The target is 2-isopropylmalate synthase from Candidatus Pelagibacteraceae, possibly a single domain of it.

Target sequence: MNKFLGALFSGLLFCGILQAESSLSACQGSNFPTWTNCYGEVGPLPISGDVYAGEWKVGKYHGQGTIEYPDGTKYVGIWENGLPNGKGTLTDSSENKYVGGFKDGKRQGMGTHSSANGSKYFGEWKDDKYHGQGTNISVDGKKYVGKWKDGLPNGKGTLTDSSGNKYVGGFKDGKRHGQGTYTMSDGSNYTGQWEGSIPNGEGIYTFADGKIEKGIWKMGELIKRKK

Starting minibinder sequence: NNERRRAILDMLGRDLADELAEIKRERAAVVADAGSPDAGERMAATEERYRAALEGYLMKAFMQVLMWVLTPEQREEVERL

In silico complex, binder last:
């Protein structure tokens, strides 16, 4: 008796919580391709194994809904035309998690990704990739704050490694590029032009004791000194 | 200048070490997902990425060392090529 009451109470509480997140009437029957403007549950579906609970429009997932995939991946959030669209949370079976915007099934707009191993990204997304302004903290302690394009540092940014070395300046396709300053942990630094993550062009190297070497750099070497 | 040259070479070495660590993590993930239909393609991509990282480092390091040992006249000759 008490086991049944506990199980029934837990089930009622779960269903009550799900029902309270939707103001729509329950969908009628079991012909879900005809469901619209209603709340309904399907699954496990025969082929995909998917389980969906949420709102429907014109036979498609719409509005607030939750899907669970057979591999343990779960999406909770807003749907449009059968796809994640709006705010949502995506969690996989390894507890990697994304919280943020979606557009047509892809991560878009502002969002935070946290991996189970401790790496984290906070910022803008476009088509499932880091984009615009964002911060990434890697497992090894490296931190990037700045512009992104197609998942790579691109534009102005700051990269700090776990050893205390720091770059402030331009990036292109993930590499130090254009004007920038690389400061080593002993305080020595290079300020100037970069190509492919190496000093190339006009620049100044400042030693820890304050001495400088100024001139034209090629492939990281000072080839022409200027006074 | 030896201090500066070592510092730049150390920076390049750290860049390589970071890249190799990322590749190692990617390879581990591919091995963990070896049953996926694209596992072979992903593993081949990590091998190419590894080769490219080593080649990029070696080229930069070689050019640095070459510039250290050449005379100013010899450096100008190499740059014209």
């Amino acid at each position: 008796m008490n086991k049944f009451l506990g199980a029934l109470f837990s089930g009622l509480l779960f269903c009550g919580i799900l029902q309270a997140e939707s103001s729509l009437s329950a969908c009628q029957g079991s012909n879900f391709p005809t469901w619209t403007n209603c709340y309904g549950e399907v699954g496990p579906l025969p082929i995909s194994g998917d389980v969906y609970a949420g709102e429907w429009k014109v036979g498609k997932y719409h509005g607030q809904g939750t899907i669970e995939y057979p591999d343990g991946t779960k999406y909770v959030g807003i749907w449009e035309n059968g796809l994640p669209n709006g705010k949502g949370t995506l969690t996989d079976s390894s507890e990697n998690k994304y919280v943020g915007g979606f557009k047509d099934g892809k991560r878009q707009g502002m969002g935070t990704h946290s991996s189970a191993n401790g790496s984290k990204y906070f910022g803008e997304w476009k088509d499932d990739k880091y984009h615009g302004q964002g911060t990434n903290i890697s497992v090894d302690g490296k931190k990037y704050v700045g512009k992104w394009k197609d998942g790579l540092p691109n534009g102005k940014g700051t990269l700090t490694d776990s050893s205390g070395n720091k770059y402030v300046g331009g990036f292109k396709d993930g590499k130090r590029h254009g004007q920038g300053t690389y400061t080593m942990s002993d305080g020595s630094n290079y300020t100037g032009q970069w190509e492919g993550s190496i000093p190339n062009g006009e620049g100044i190297y400042t030693f820890a004791d304050g001495k400088i070497e100024k001139g034209i750099w090629k492939m990281g070497e000072l080839i022409k000194r200027k006074k | 200048n030896n201090e500066r040259r070592r510092a730049i070479l150390d920076m390049l070495g750290r860049d390589l070490a970071d890249e190799l660590a990322e590749i190692k993590r990617e390879r581990a993930a591919v091995v963990a997902d070896a049953g996926s239909p694209d596992a072979g393609e992903r593993m081949a991509a990590t091998e190419e990425r590894y080769r490219a990282a080593l080649e990029g480092y070696l080229m930069k390091a070689f050019m640095q060392v070459l510039m250290w040992v050449l005379t100013p006249e010899q450096r100008e000759e190499v740059e014209r090529l």

All structures and binding changes described here were computed from modelled interfaces, not measured.

Step 1 introduced Glu3Arg, Ala7Gly and Gln64Arg into the starting design, which served as the first template. Binding-wise, the variant was predicted to be severely impaired, and it could not be placed reliably on the target. In helix 1 of the template, Glu3 lay against target Phe207 and Ala7 against target Met184, while Gln64 in helix 3 hydrogen-bonded to the backbone of target Gly220. Glycine offers no side chain for packing and tends to destabilize helices, which may have contributed.

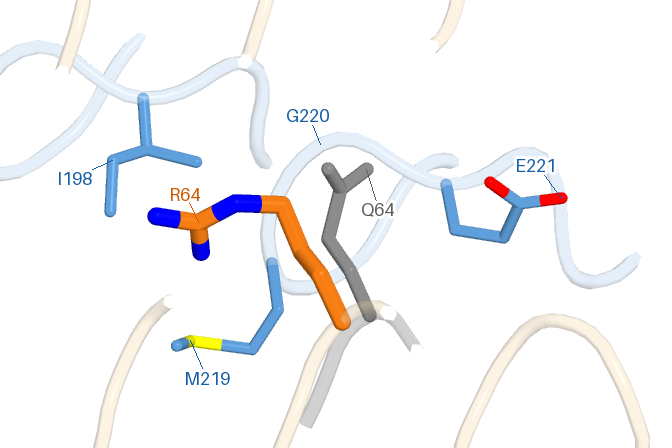
Gln64Arg, with the old side chain in gray, the new one in orange, and target Ile198, Met219, Gly220 and Glu221 in blue. Here and below, any dashes link polar atoms that lie close in one sampled model; some don't hold up in repeat predictions, and the text doesn't count them.

Step 2 combined Arg5Ala, Ala7Ser and Lys60Glu. Following these edits, the modelled complex was far less stable and had no dependable arrangement. Arg5 had formed a salt bridge with target Glu221, which alanine cannot do. Lys60, in helix 3, had rested on target Ile198 and Met219 and donated a hydrogen bond to the backbone of target Gly196, a role closed to a carboxylate. Serine also brought a polar group to the Met184 contact.

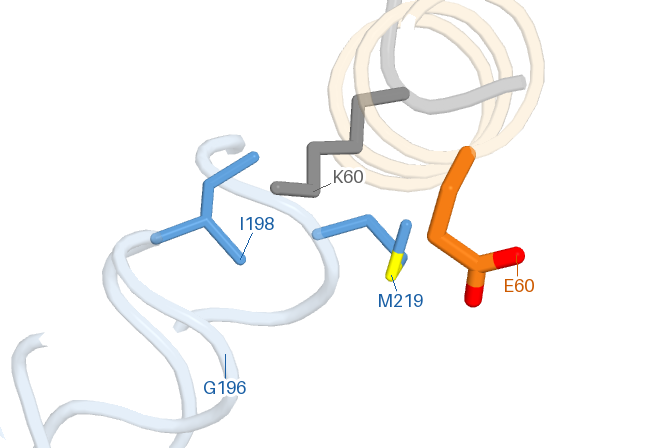
Lys60Glu, overlaid on the template's pose, with target Gly196, Ile198 and Met219.

Step 3 made the helix 1 edits Arg5Leu, Arg14Tyr and Asp18Phe. These substitutions sharply reduced predicted affinity for the target, leaving the binder's position uncertain. Arg5 and Asp18 had made salt bridges with target Glu221 and Lys142, respectively, and Arg14 had hydrogen-bonded to target Tyr182. Uncharged replacements could not keep those ion pairs, a cost that probably outweighed any relief of repulsion between Asp18 and target Asp140.

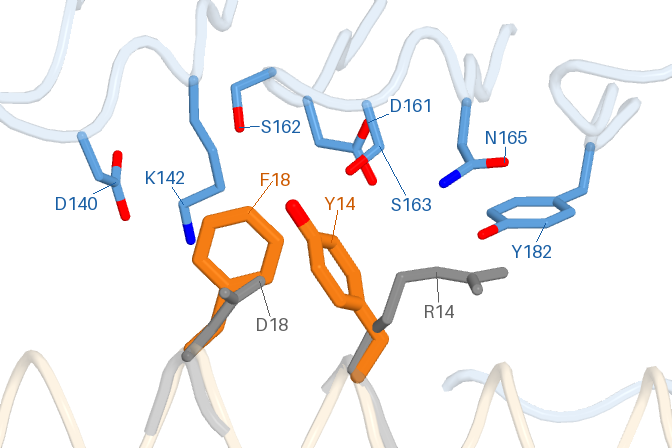
Asp18Phe and Arg14Tyr, overlaid on the template's pose, with target residues including Asp140, Lys142 and Tyr182.

Step 4 introduced Ala7Phe, Asp10Glu and Gln64Ser. Binding-wise, the variant was predicted to be improved, and it became the template. Where Ala7 had reached only target Met184, Phe7 also packed against target Tyr182, Ser188, Asn189, Tyr190 and Tyr205. Glu10, longer than the aspartate that had made no steady contact, reached Met184 as well. Ser64 hydrogen-bonded to the backbone of target Met219 instead of Gly220, and Arg14 lost its bond to Tyr182. Filling a tyrosine-rich patch with an aromatic ring was a plausible source of the gain, although the edits were not tested separately.

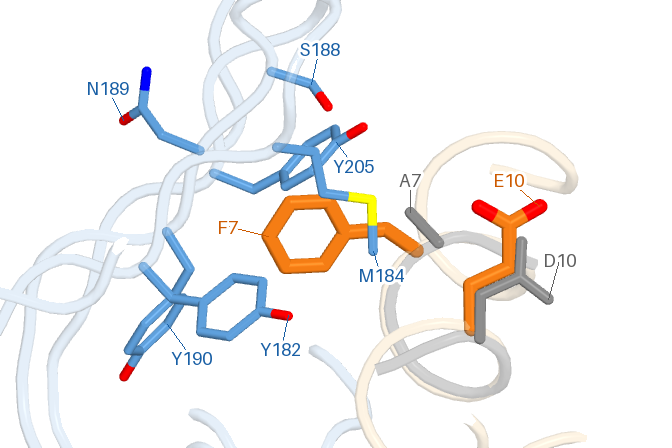
Ala7Phe and Asp10Glu with target Tyr182, Met184, Ser188, Asn189, Tyr190 and Tyr205.

Step 5 made the single edit Tyr57Pro, at the start of helix 3. Following this edit, the modelled complex was more stable, and the proline was carried forward. Tyr57 had made no steady contact, and Pro57 only grazed target Ile198 and Met219, so direct packing explained little. Elsewhere, binder Arg4, Ile8 and Met11 gained contacts with target Leu222, Trp217 and Pro199, respectively, while Leu12, Lys60 and Met63 lost contacts. Proline suits the first turn of a helix, and it may have helped the binder settle differently.

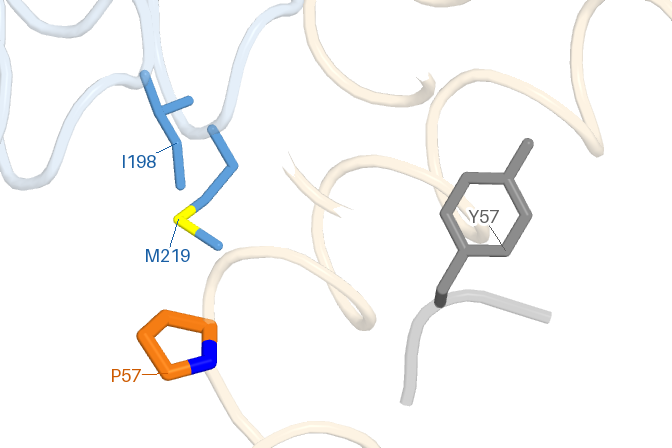
Tyr57Pro, with the earlier binder overlaid on the new pose, beside target Ile198 and Met219.

Step 6 combined Met11Trp, Ala61Asn and Trp68Tyr. These substitutions greatly reduced predicted affinity, and no reliable complex emerged. Met11, in helix 1, had nestled among target Arg176, Tyr182, Trp194 and Pro199, where a rigid indole might fit less well than a flexible chain. In helix 3, asparagine put a polar amide where Ala61 had met the nonpolar target residues Ile198 and Met219. Trp68 had only brushed target Glu221.

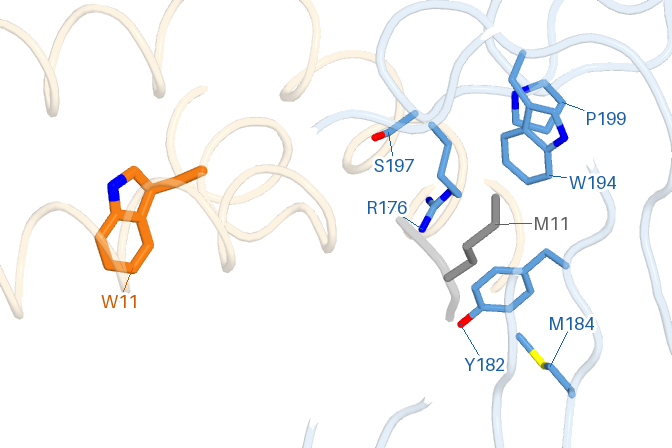
Met11Trp, overlaid on the template's pose, with target residues including Arg176, Tyr182, Trp194 and Pro199.

Step 7 introduced Phe7Gln, Glu10Asp and Met11Phe. Binding-wise, the variant was predicted to be heavily impaired, with no trustworthy placement. Glutamine removed the ring from the target's tyrosine-rich patch, aspartate shortened the side chain that reached target Met184, and phenylalanine put a stiff ring in methionine's place beside target Trp194. Any of these could have disrupted the packing of helix 1.

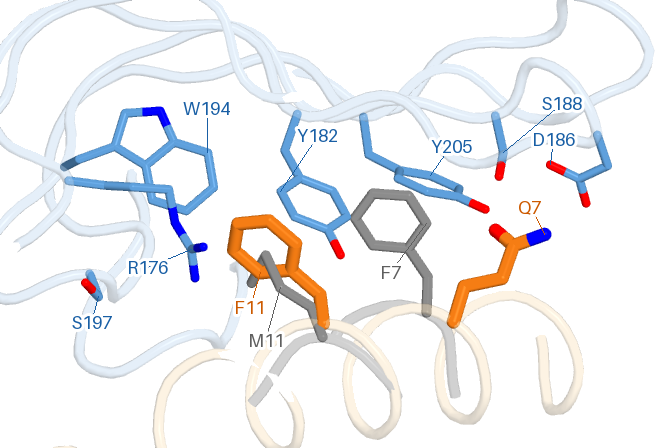
Phe7Gln and Met11Phe, overlaid on the template's pose, with target residues including Arg176, Tyr182, Trp194 and Tyr205.

Step 8 combined Glu10Asp, Pro57Ala and Val65Ser. Following these edits, the modelled complex was much less stable and its geometry was unresolved. Besides shortening residue 10 next to target Met184, the edits removed the backbone restraint of Pro57 and made residue 65 in helix 3 polar. Val65 had packed against target Gly220, whose lack of a side chain lets a nonpolar neighbor approach closely.

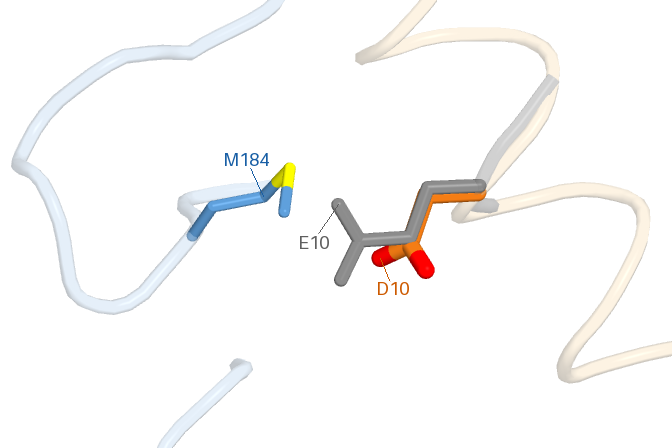
Glu10Asp with target Met184.

Step 9 made Arg5Phe, Pro57Val and Leu58Met. These substitutions lowered predicted affinity steeply, and the binder found no convincing position. Phenylalanine could not replace the ion pair between Arg5 and target Glu221. Pro57 and Leu58 had been only in marginal contact near target Ile198, so any harm from those edits may have come through the shape of helix 3.

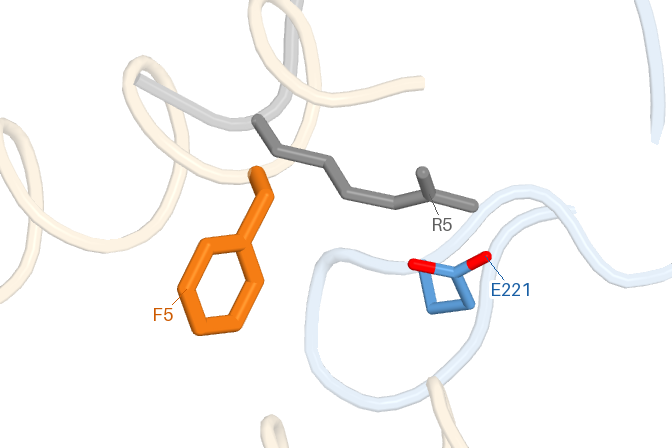
Arg5Phe with target Glu221.

Step 10 introduced Leu12Met, Pro57Gly and Leu58Phe. Binding-wise, the variant was predicted to be greatly impaired, again without a reliable placement. All three original residues had only skimmed the target loop around Ile198, so their contacts did not explain a loss this large. Exchanging rigid proline for flexible glycine may have loosened the start of helix 3.

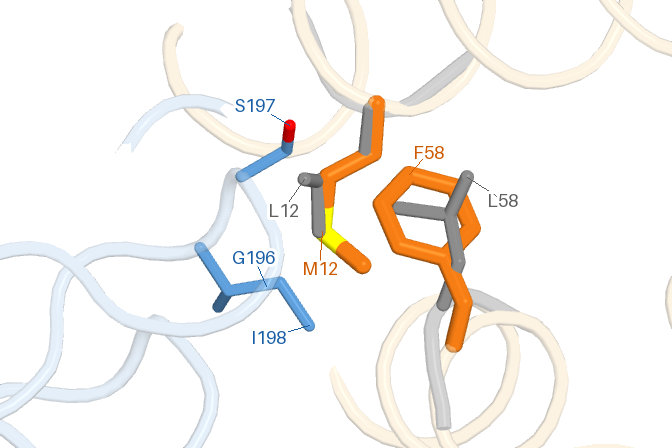
Leu58Phe and Leu12Met with target Gly196, Ser197 and Ile198.

Step 11 combined Arg5Asn, Asp15Ile and Leu58Phe. Following these edits, the modelled complex was far less stable. Asn5 made no steady contact, and binder Arg4 also lost its salt bridge to target Glu221. Ile15, in helix 1, lay against target Arg176 but could not pair with its charge as aspartate had. Phe58 packed on target Ser197 and Ile198, yet this added contact apparently did not offset the losses.

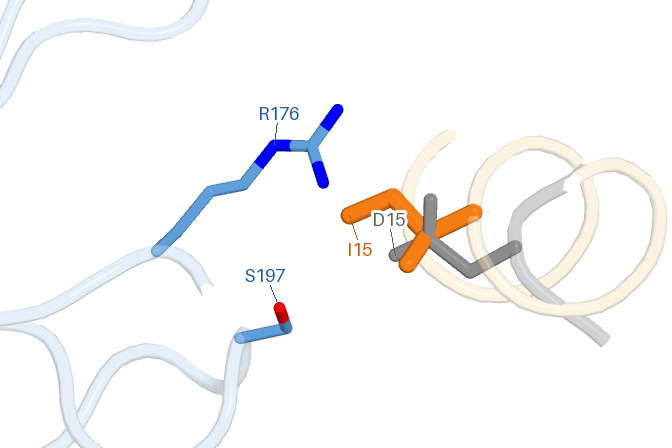
Asp15Ile with target Arg176 and Ser197.

Step 12 made the single edit Arg5Lys. The substitution reduced predicted affinity for the target. Although it kept the positive charge, Lys5 made no steady contact, and target Glu221 lost its salt bridges to both residue 5 and binder Arg4. Charge alone thus seemed insufficient, and arginine's longer reach and forked guanidinium group probably mattered.

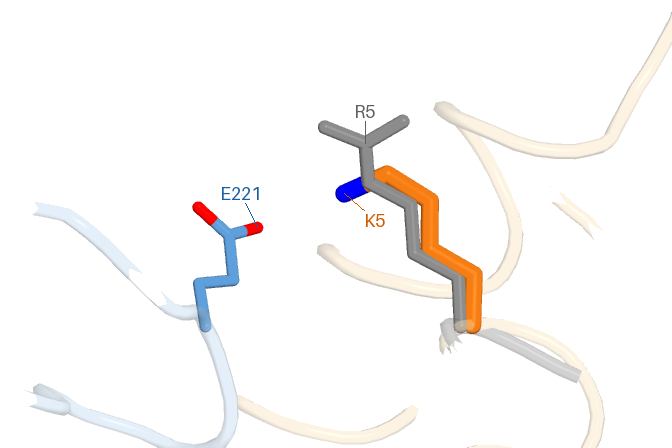
Arg5Lys with target Glu221.

Step 13 made the single edit Ala61Trp. Binding-wise, the variant was predicted to be severely impaired, and it could not be positioned with confidence. The methyl group of Ala61 had fitted against target Ile198 and Met219. Tryptophan is also hydrophobic but far larger, which suggested that helix 3 sat too close to the target there to admit a bulky group.

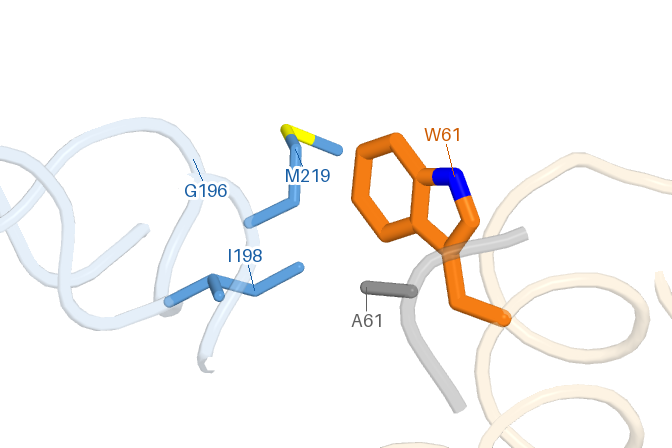
Ala61Trp with target Gly196, Ile198 and Met219.

Step 14 introduced Lys24Gln, Gly56Ser and Trp68Arg. Following these edits, the modelled complex was more stable, and the variant became the template. Residue 24 in helix 1 and residue 56 in the loop before helix 3 made no steady target contact before or after. Arg68 packed against target Glu221, which tryptophan had only grazed. A positive side chain suits that acidic neighbor, but no salt bridge was seen, and indirect effects of the other edits could not be excluded.

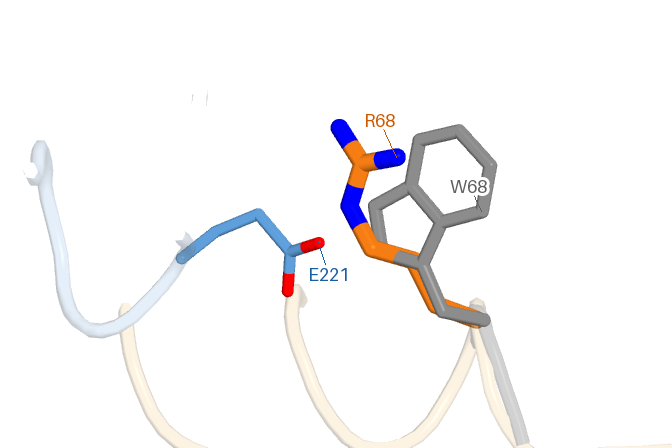
Trp68Arg with target Glu221.

Step 15 combined Glu3Val, Asp15Gln and Arg68His. Together, these substitutions were roughly neutral with respect to predicted affinity, and the template was retained. Val3 packed on target Phe207 as glutamate had, while His68 made only slight contact with target Glu221. Gln15 gave up the salt bridge to target Arg176 and lay against target Ser197. A new salt bridge from binder Glu19 to target Lys175, and renewed packing of binder Leu12 on target Ile198, may have compensated.

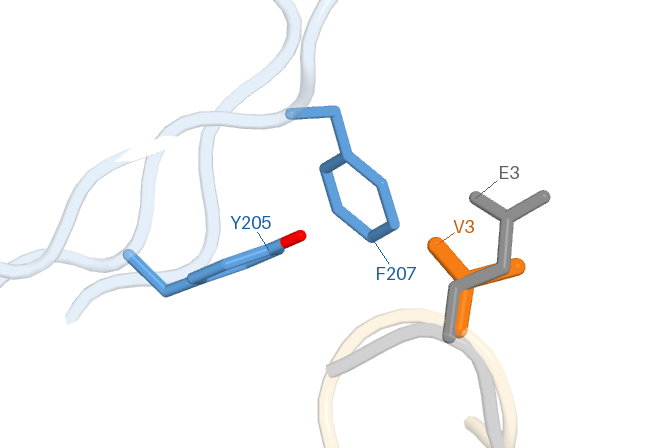
Glu3Val with target Tyr205 and Phe207.

Step 16 introduced Arg4Leu, Arg5Lys and Ala61Met. Binding-wise, the variant was predicted to be badly impaired, with no credible bound arrangement. Arg4 had both packed against target Tyr205, Trp217 and Leu222 and formed salt bridges with target Glu213 and Glu221, and leucine could at best supply the packing. Lysine at position 5 had already been unfavorable alone, and methionine added bulk at the apparently tight position 61.

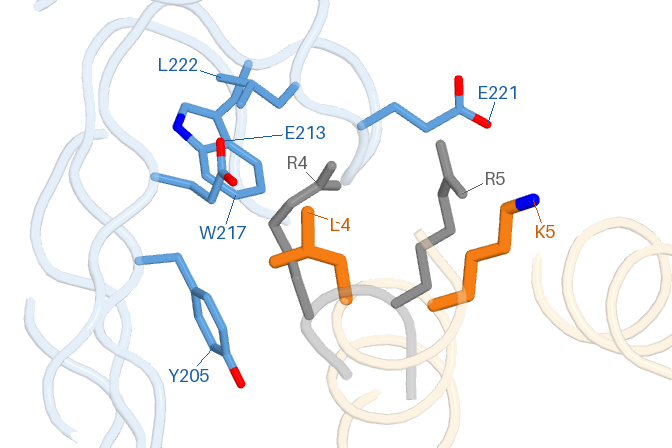
Arg4Leu and Arg5Lys with target Tyr205, Glu213, Trp217, Glu221 and Leu222.

The best design overall was the template from step 14, predicted with a confident interface to bind far better than the starting design. It carried Ala7Phe, Asp10Glu, Lys24Gln, Gly56Ser, Tyr57Pro, Gln64Ser and Trp68Arg.

Final sequence: NNERRRFILEMLGRDLADELAEIQRERAAVVADAGSPDAGERMAATEERYRAALESPLMKAFMSVLMRVLTPEQREEVERL

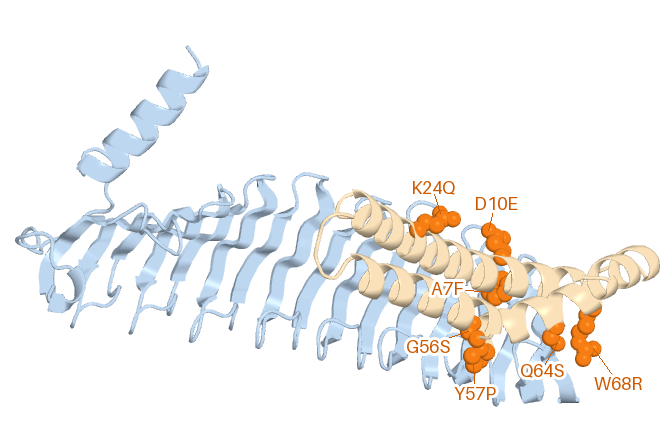
The whole final complex, with the target in pale blue, the binder in pale orange, and side chains that differ from the start as orange spheres.

The predictions favored an interface carried mainly by binder helix 1. Arginines at positions 4 and 5 paired with target Glu221, with Arg4 also reaching Glu213. An aromatic ring at 7 filled the target patch around Tyr182, Tyr190 and Tyr205, glutamate at 10 reached target Met184, and a flexible methionine at 11 fitted beside target Trp194 and Pro199. Aspartates at 15 and 18 met target Arg176 and Lys142, although the former pairing seemed replaceable, as did the glutamate at 3.

In helix 3, the predictions favored proline at 57, a small nonpolar residue at 61 against target Ile198 and Met219, valine at 65 against target Gly220, and possibly arginine at 68 beside target Glu221. The clearest things to avoid, each tested alone, were lysine at 5 and tryptophan at 61. Removing Arg4, Phe7 or Pro57, or placing an aromatic ring at 11, was also disfavored, though only in combination with other edits.